# Editing a nanobody against a luciferase-like protein

The target is a luciferase-like domain-containing protein from Actinomycetes. The site centres on a helix, flanked by a strand and several loops.

Target sequence: MPLPSAPLRKLGFLTIGLFDETDPRRGHESTLEIIQLGEHSEGPGERLWYGGGSLGSARWAGEHGMNFLISSVVKAEGGTDFADIQQSHIHAFRAAHPDGERARVSQGLVVIPTDSATADQRARYEEYAAKRLPRTTTPQGPAGLLFSPDFVGTANEIAERLYDHAAFREVDEVAFALPFTFEHDDYVQILTDIATALGPALGWRP

Starting binder, a 112-residue nanobody: EVQLVESGGGLVQAGGSLRLSCVASGIPLRKSFLAWYRQPPGNERDWVATIYGDSTKYADSVKGRFTVSRDNAKNTLYLQMNSLEPEDTATYYCWDLFTNIWGQGTLVTVSS

Structure prediction before any mutation:
Amino acid sequence: MPLPSAPLRKLGFLTIGLFDETDPRRGHESTLEIIQLGEHSEGPGERLWYGGGSLGSARWAGEHGMNFLISSVVKAEGGTDFADIQQSHIHAFRAAHPDGERARVSQGLVVIPTDSATADQRARYEEYAAKRLPRTTTPQGPAGLLFSPDFVGTANEIAERLYDHAAFREVDEVAFALPFTFEHDDYVQILTDIATALGPALGWRP
Amino acid sequence: EVQLVESGGGLVQAGGSLRLSCVASGIPLRKSFLAWYRQPPGNERDWVATIYGDSTKYADSVKGRFTVSRDNAKNTLYLQMNSLEPEDTATYYCWDLFTNIWGQGTLVTVSS
């Protein structure tokens, strides 16, 4: 049974790491930097974006009338399901925001489409996700951080999972966080599949 | 303001070659994820090729015949099309993923 198509209005990217083989630490750190969402600044007076991964920061951003980027890494804060936690942040943000349900939210996600991947690429991506799987269900470190699942699969498989995602159903903008340590050929394959397969499967039209 | 402007389209006989250009203003292409798309008459746009950094990827229908490249000093994206076939007839567009900006297109007609 085909999943219903939901229009995704905007597609953004949190980070496109610059891998520098002469300075791998710099490439890794650049991957952590925020990349501008797929919407360019409209000039002075444009509403600020606030990136957050806690219930308190979601409320704070809402109270200050900001736009909100919900992180692909969140504080668990007693929660056990990543999608439910992101959803609760969206609700808290909008409840505190003067624009209410119209307040803009972009959802941080990690996707790795494999439609045009080689067998070697698929194997490496699946191993990458498997090693990180415990971080998606068990809070990590003293801050109790919970990580987004790494959605590895064909565009259709990823879309099916996202349409069942409690937070994804609440938004029409996403910000994809790309893995830190992949090769440039991997990034070109992943981004091509996002543009040509996954985006369209999510209702996004360039 | 970001703009992409294609040029180089025209009429060419099957087996011929053509080089398309896409000049960008308002963004530096060296950090961009760039693509060529084409729209055959009466059909939807089809992906042709992408380039990011020095890495490229091509649709199966053009592999070995088309080459995408970028000249960062001129802020220009190129598509070298060799061994053209009538099925390559289309309006060719350049596109930047991160800004979601399209060019206006340049028409390529390949006669049999």
């Amino acid at each position: 049974m085909p999943l219903p198509s939901a229009p995704l209005r905007k597609l953004g990217f949190l980070t496109i790491g610059l891998f520098d083989e002469t300075d791998p630490r710099r490439g890794h750190e650049s991957t952590l930097e925020i990349i501008q969402l797929g919407e360019h600044s409209e000039g002075p007076g444009e509403r600020l974006w606030y990136g957050g991964g806690s219930l308190g920061s979601a409320r704070w951003a809402g109270e200050h009338g900001m736009n909100f980027l919900i992180s692909s890494v969140v504080k668990a804060e007693g929660g056990t399901d990543f999608a439910d936690i992101q959803q609760s942040h969206i609700h808290a943000f909008r409840a505190a925001h003067p624009d209410g349900e119209r307040a803009r939210v972009s959802q941080g996600l990690v996707v790795i489409p494999t439609d045009s991947a080689t067998a070697d690429q698929r194997a490496r991506y699946e191993e990458y996700a498997a090693k990180r799987l415990p971080r998606t269900t068990t809070p990590q470190g003293p801050a109790g951080l919970l990580f987004s699942p790494d959605f590895v699969g064909t565009a259709n498989e990823i879309a099916e999972r996202l349409y069942d995602h409690a937070a994804f159903r609440e938004v029409d903008e996403v910000a994809f966080a790309l893995p830190f340590t992949f090769e440039h050929d991997d990034y070109v394959q992943i981004l091509t599949d996002i543009a040509t397969a996954l985006g369209p499967a999510l209702g996004w039209r360039p | 303001e970001v703009q992409l402007v294609e040029s180089g389209g025209g009429l060419v006989q099957a087996g011929g070659s053509l080089r398309l250009s896409c000049v960008a203003s308002g963004i530096p292409l060296r950090k961009s994820f760039l693509a060529w798309y084409r729209q055959p008459p009466g059909n939807e746009r089809d992906w042709v090729a992408t380039i990011y950094g020095d890495s490229t990827k091509y649709a199966d229908s053009v592999k070995g015949r088309f080459t995408v490249s970028r000249d960062n000093a001129k802020n220009t994206l190129y598509l070298q099309m060799n061994s053209l076939e009538p099925e390559d007839t289309a309006t060719y567009y350049c596109w930047d993923l991160f800004t979601n900006i399209w060019g206006q297109g340049t028409l390529v007609t390949v006669s049999s």

Numbering runs sequentially along each chain, with no antibody scheme. The target's helix presents residues from H184 to T196, its strand supplies F13, and a loop carries W204 and P206. None of these binders has been made or tested; all structures and binding effects are predictions. Each variant is compared with the template, the best design so far.

## T99->S

Problem: In the model, does T99->S tighten or loosen the complex?

Solution: Neither; the modelled complex is about as tight. In the binder's CDR3, T99 only grazes target G38, and serine, a methyl group smaller, just brushes L37 and H40. Neither appears to contribute much, and T99 stays.

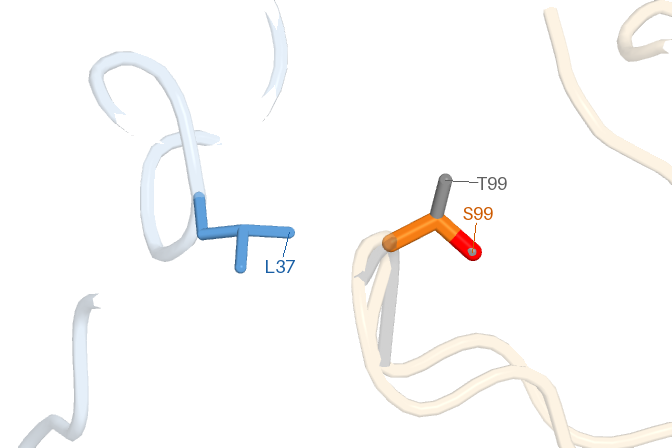
T99->S near target L37, with the old binder laid onto the new pose: old side chain gray, new one orange, target residues blue. Here and below, any dashes link polar atoms that lie close in one sampled model; some don't hold up in repeat predictions, and the text doesn't count them.

## T56->W

Problem: Classify the T56->W variant as affinity-enhancing, affinity-reducing or neutral.

Solution: Affinity-enhancing, by prediction. This CDR2 position makes only glancing contact with target V188, whether threonine or tryptophan, so the contacts do not explain the gain. W56 joins the template.

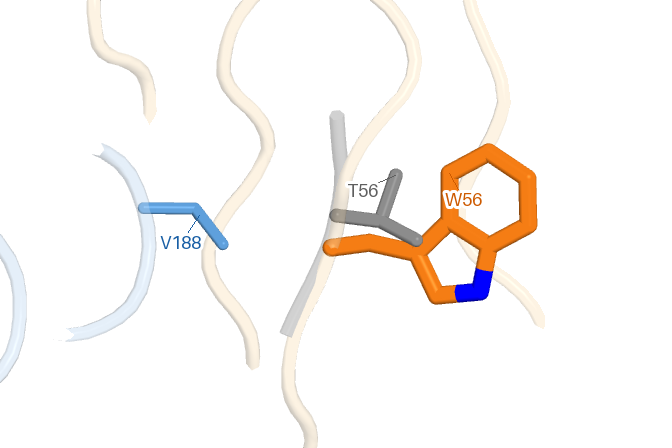
T56->W beside target V188.

## F33->V

Problem: What does F33->V do to affinity for the target?

Solution: It lowers predicted affinity. F33, in CDR1, rests against V188, L191 and T192 on the target helix. Valine reaches only L191, and binder K57 also loses its packing against target Q189. Reduced coverage may contribute, though this one variant cannot establish that size is what matters. The edit is dropped.

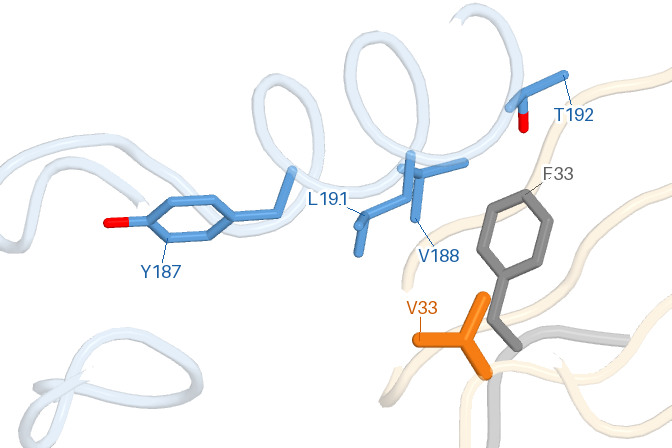
F33->V facing target Y187, V188, L191 and T192.

## S32->Q

Problem: Is binding diminished in the S32->Q variant?

Solution: No, predicted binding is essentially undiminished. Neither serine nor the longer glutamine holds a lasting contact with the target from this CDR1 position, which probably explains the indifference. The template keeps S32.

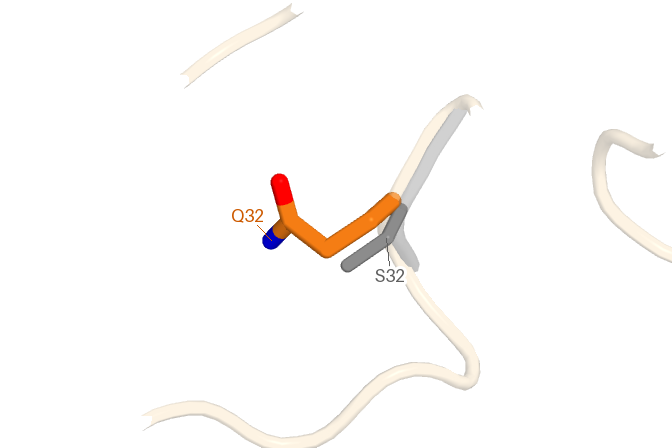
S32->Q, with no target residue near enough to draw.

## F33->Q

Problem: In your opinion, does F33->Q push affinity up or down?

Solution: Far down, in the prediction. Where phenylalanine lies against target V188, L191 and T192, the glutamine variant cannot be placed reliably at all. A plausible reason is that its polar amide would give up water without finding enough hydrogen-bond partners on this largely nonpolar patch. The template is unchanged.

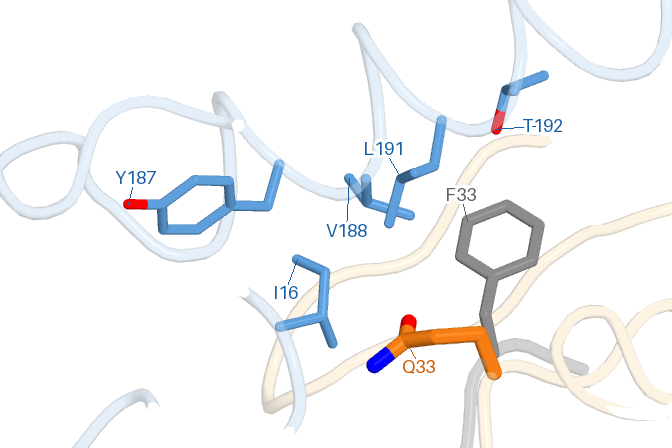
F33->Q laid onto the earlier design's pose, near target V188, L191 and T192.

## S55->N

Problem: Does S55->N tighten or loosen the modelled complex?

Solution: It loosens the modelled complex. S55, in CDR2, nestles against target H184, D185 and V188, hydrogen-bonding to both the backbone and side chain of D185. Asparagine keeps those neighbours but loses both bonds, suggesting that the short hydroxyl has a geometry the amide cannot match. S55 stays.

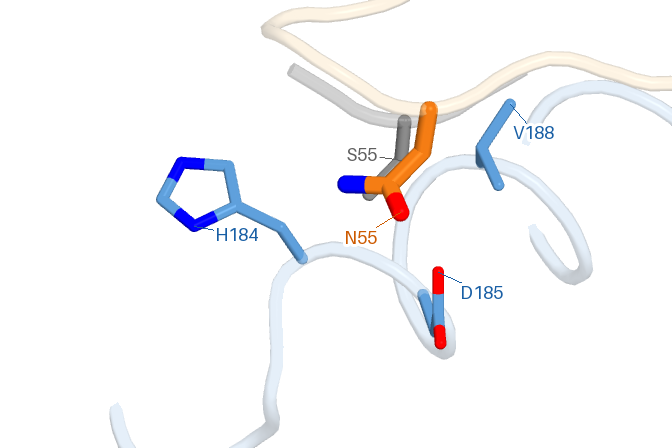
S55->N among target H184, D185 and V188.

## K57->S

Problem: Would you class K57->S as affinity-enhancing, affinity-reducing or neutral?

Solution: It is predicted to be strongly affinity-reducing. K57, in CDR2, stretches across target V188, Q189 and T192; with serine, the model finds no dependable arrangement of the complex. Serine is probably too short to replace lysine's long hydrocarbon stem. The template retains K57.

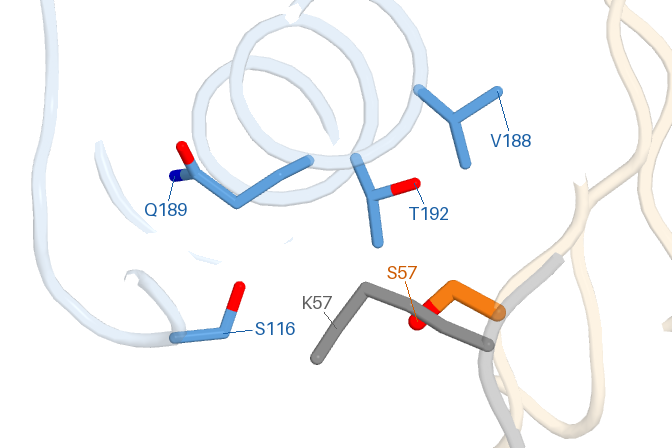
K57->S with target S116, V188, Q189 and T192.

## F33->A

Problem: Tell me what F33->A does to affinity.

Solution: It raises predicted affinity. Phenylalanine's packing against target V188, L191 and T192 shrinks to a light touch on L191, and binder K57 loses contact with target Q189. Valine suffers similar losses and fares worse, so the contacts do not account for this result. Perhaps alanine lets its neighbours settle in a way that branched valine and polar glutamine do not. A33 is carried forward.

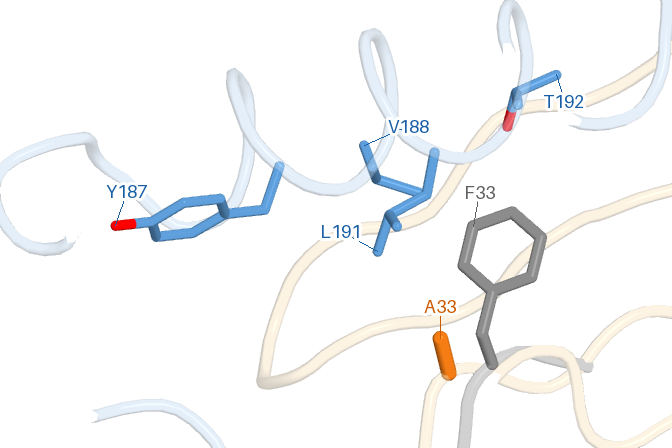
F33->A opposite target Y187, V188, L191 and T192.

## F98->W

Problem: Does F98->W diminish binding to the target?

Solution: Yes, predicted binding is diminished. F98, in CDR3, sits against target F13 and L191. Tryptophan keeps both and adds L178, but a hydrogen bond that the current template makes from binder K57 to target S116 disappears. The larger ring may shift the binder, trading a local gain for a loss elsewhere. F98 stays.

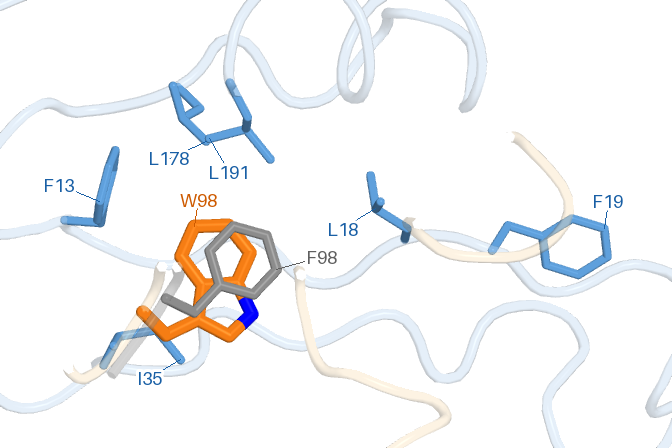
F98->W with surrounding target residues, including F13, L178 and L191.

## T99->G

Problem: Which way do you think T99->G pushes affinity?

Solution: Neither direction, it seems from the model. Glycine skims target G38 just as threonine does. Together with the serine variant, this suggests that the side chain matters little here. The template keeps T99.

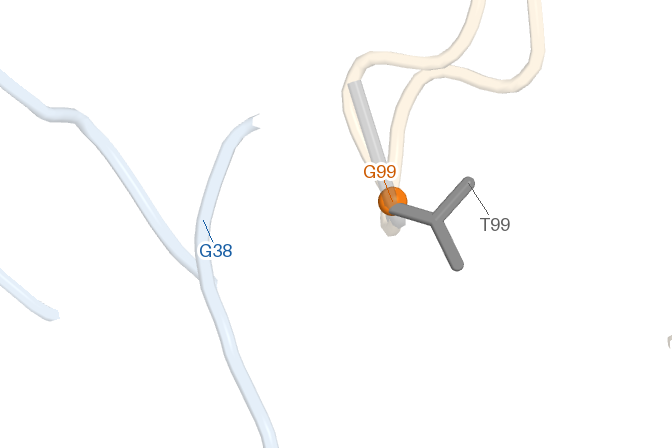
T99->G beside target G38.

## L97->F

Problem: In the model, is the complex tighter or looser with L97->F?

Solution: The modelled complex is tighter. Leucine at this CDR3 position contacts target F13 and L191, whereas phenylalanine lies against L191 and A195. Binder Y52 meanwhile loses its contact with target L191. The flat ring may suit the stretch of helix left open by the small A195, outweighing those losses. F97 enters the template.

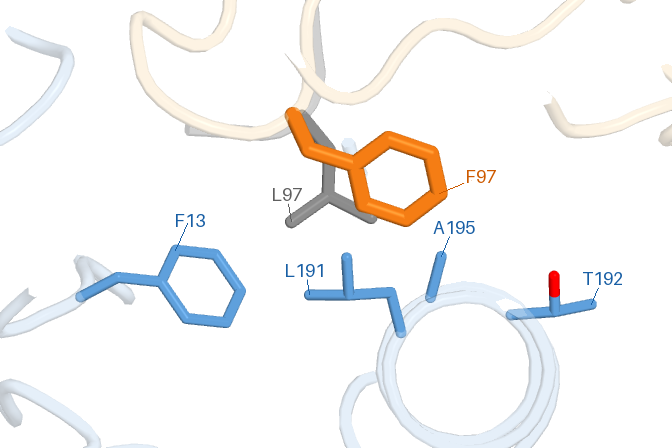
L97->F near target F13, L191, T192 and A195.

## F97->W

Problem: Classify F97->W as enhancing, reducing or neutral for affinity.

Solution: It reduces predicted affinity. Tryptophan keeps target L191 and A195, adds L11, F13, I194 and W204, and hydrogen-bonds to the backbone of L191. These richer contacts do not explain the decline, although fitting the bulkier ring could carry a cost in strain. F97 stays.

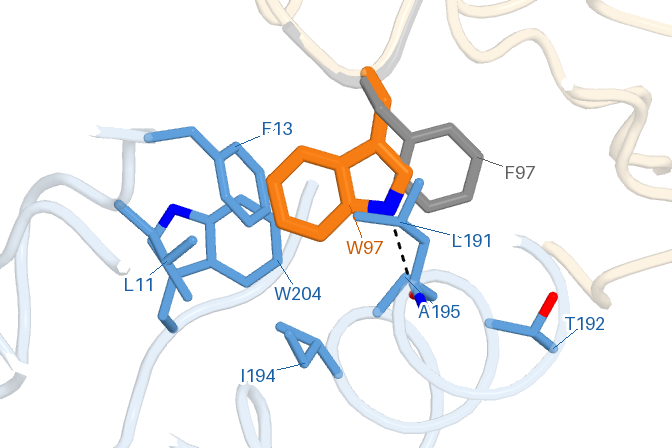
F97->W amid target L11, F13, L191, I194, A195 and W204.

## K57->M

Problem: What happens to affinity with K57->M?

Solution: Predicted affinity is about unchanged. Lysine now lies against target V188 and T192; methionine covers both and also reaches Q189. Since uncharged methionine serves and short serine does not, length and nonpolar packing appear more important here than charge. The template keeps K57.

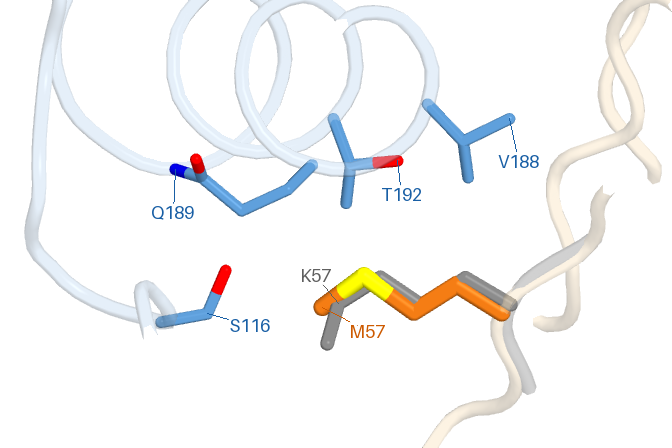
K57->M alongside target S116, V188, Q189 and T192.

## Y52->N

Problem: Is binding to the target diminished with Y52->N?

Solution: Yes, predicted binding is greatly diminished. Y52, in CDR2, leans on target H184 and Y187, while the asparagine variant has no trustworthy placement. A small amide probably cannot replace the broad aromatic surface meeting those two rings. Y52 stays.

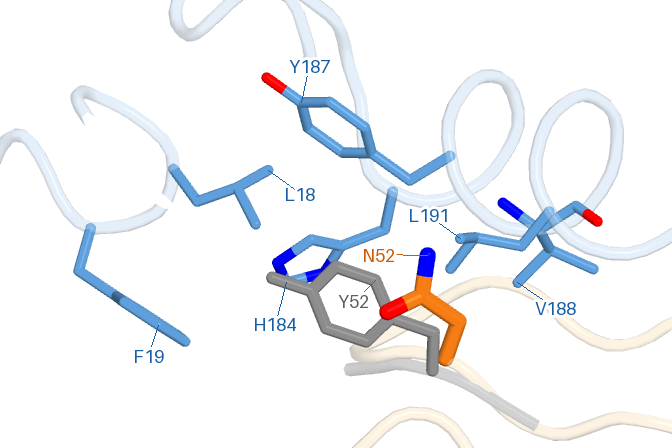
Y52->N laid onto the earlier design's pose, near target H184, Y187, V188 and L191.

## S55->F

Problem: I'd welcome your view: does S55->F move affinity up or down?

Solution: Sharply down, by prediction. Phenylalanine still meets target H184 and D185, but loses V188 and both hydrogen bonds to D185. The backbone hydrogen bond linking binder D54 to target H184 also goes, as does binder K57's packing against target V188. The bulky ring may lever CDR2 away from the helix. The edit is dropped.

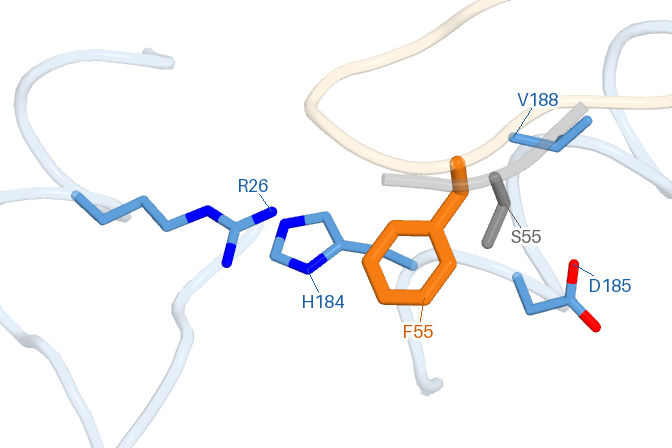
S55->F with target R26, H184, D185 and V188.

## S55->P

Problem: Does S55->P tighten or loosen the computed complex?

Solution: It loosens the computed complex greatly. Serine's packing and its bonds to target D185 give way to a complex the model cannot settle. Like asparagine and phenylalanine, proline lacks the hydroxyl, and its rigid ring may also distort the loop. The template keeps S55.

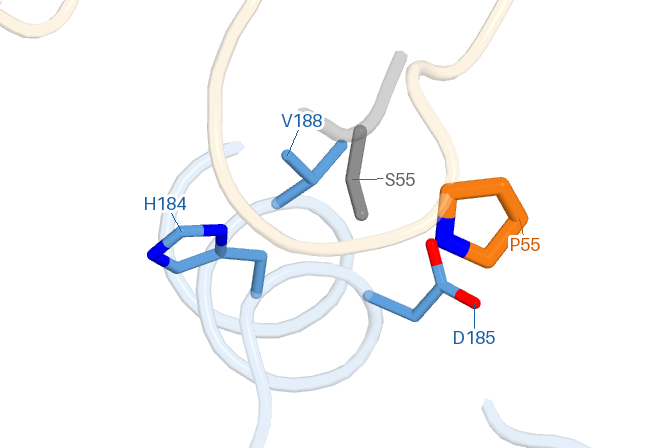
S55->P laid onto the earlier design's pose, by target H184, D185 and V188.

## The resulting design

The best design carries T56->W, F33->A and L97->F. It is predicted to bind far better than the starting nanobody, and its interface is modelled with confidence.

Final sequence: EVQLVESGGGLVQAGGSLRLSCVASGIPLRKSALAWYRQPPGNERDWVATIYGDSWKYADSVKGRFTVSRDNAKNTLYLQMNSLEPEDTATYYCWDFFTNIWGQGTLVTVSS

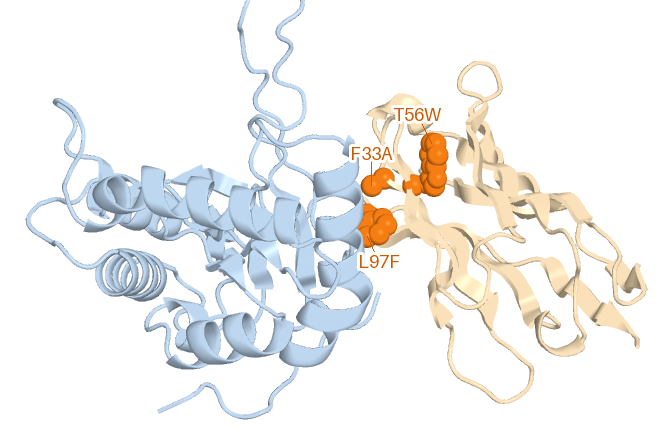
The whole final complex, with the target pale blue, the binder pale orange and the changed side chains A33, W56 and F97 as orange spheres.

## What this target wants

The predictions favor a precise polar fit at one end of the target helix and nonpolar packing along the rest. In CDR2, that means a small hydroxyl at 55 bonding to target D185, an aromatic ring at 52 against H184 and Y187, and a long side chain at 57 across V188 and T192. In CDR3, phenylalanines at 97 and 98 cover target F13, L191 and A195.

Unedited binder residues complete the modelled interface. T50 hydrogen-bonds to target T192, W47 meets target T192 and T196, and Y37, W95 and W102 gather around target P206.

Alanine at binder position 33 and tryptophan at 56 are favored despite scant contact, while 32 and 99 tolerate the edits tried. The predictions argue against replacing S55, putting small polar residues at 52 or 57, using valine or glutamine at 33, and enlarging 97 or 98 to tryptophan, even though that ring touches more of the target.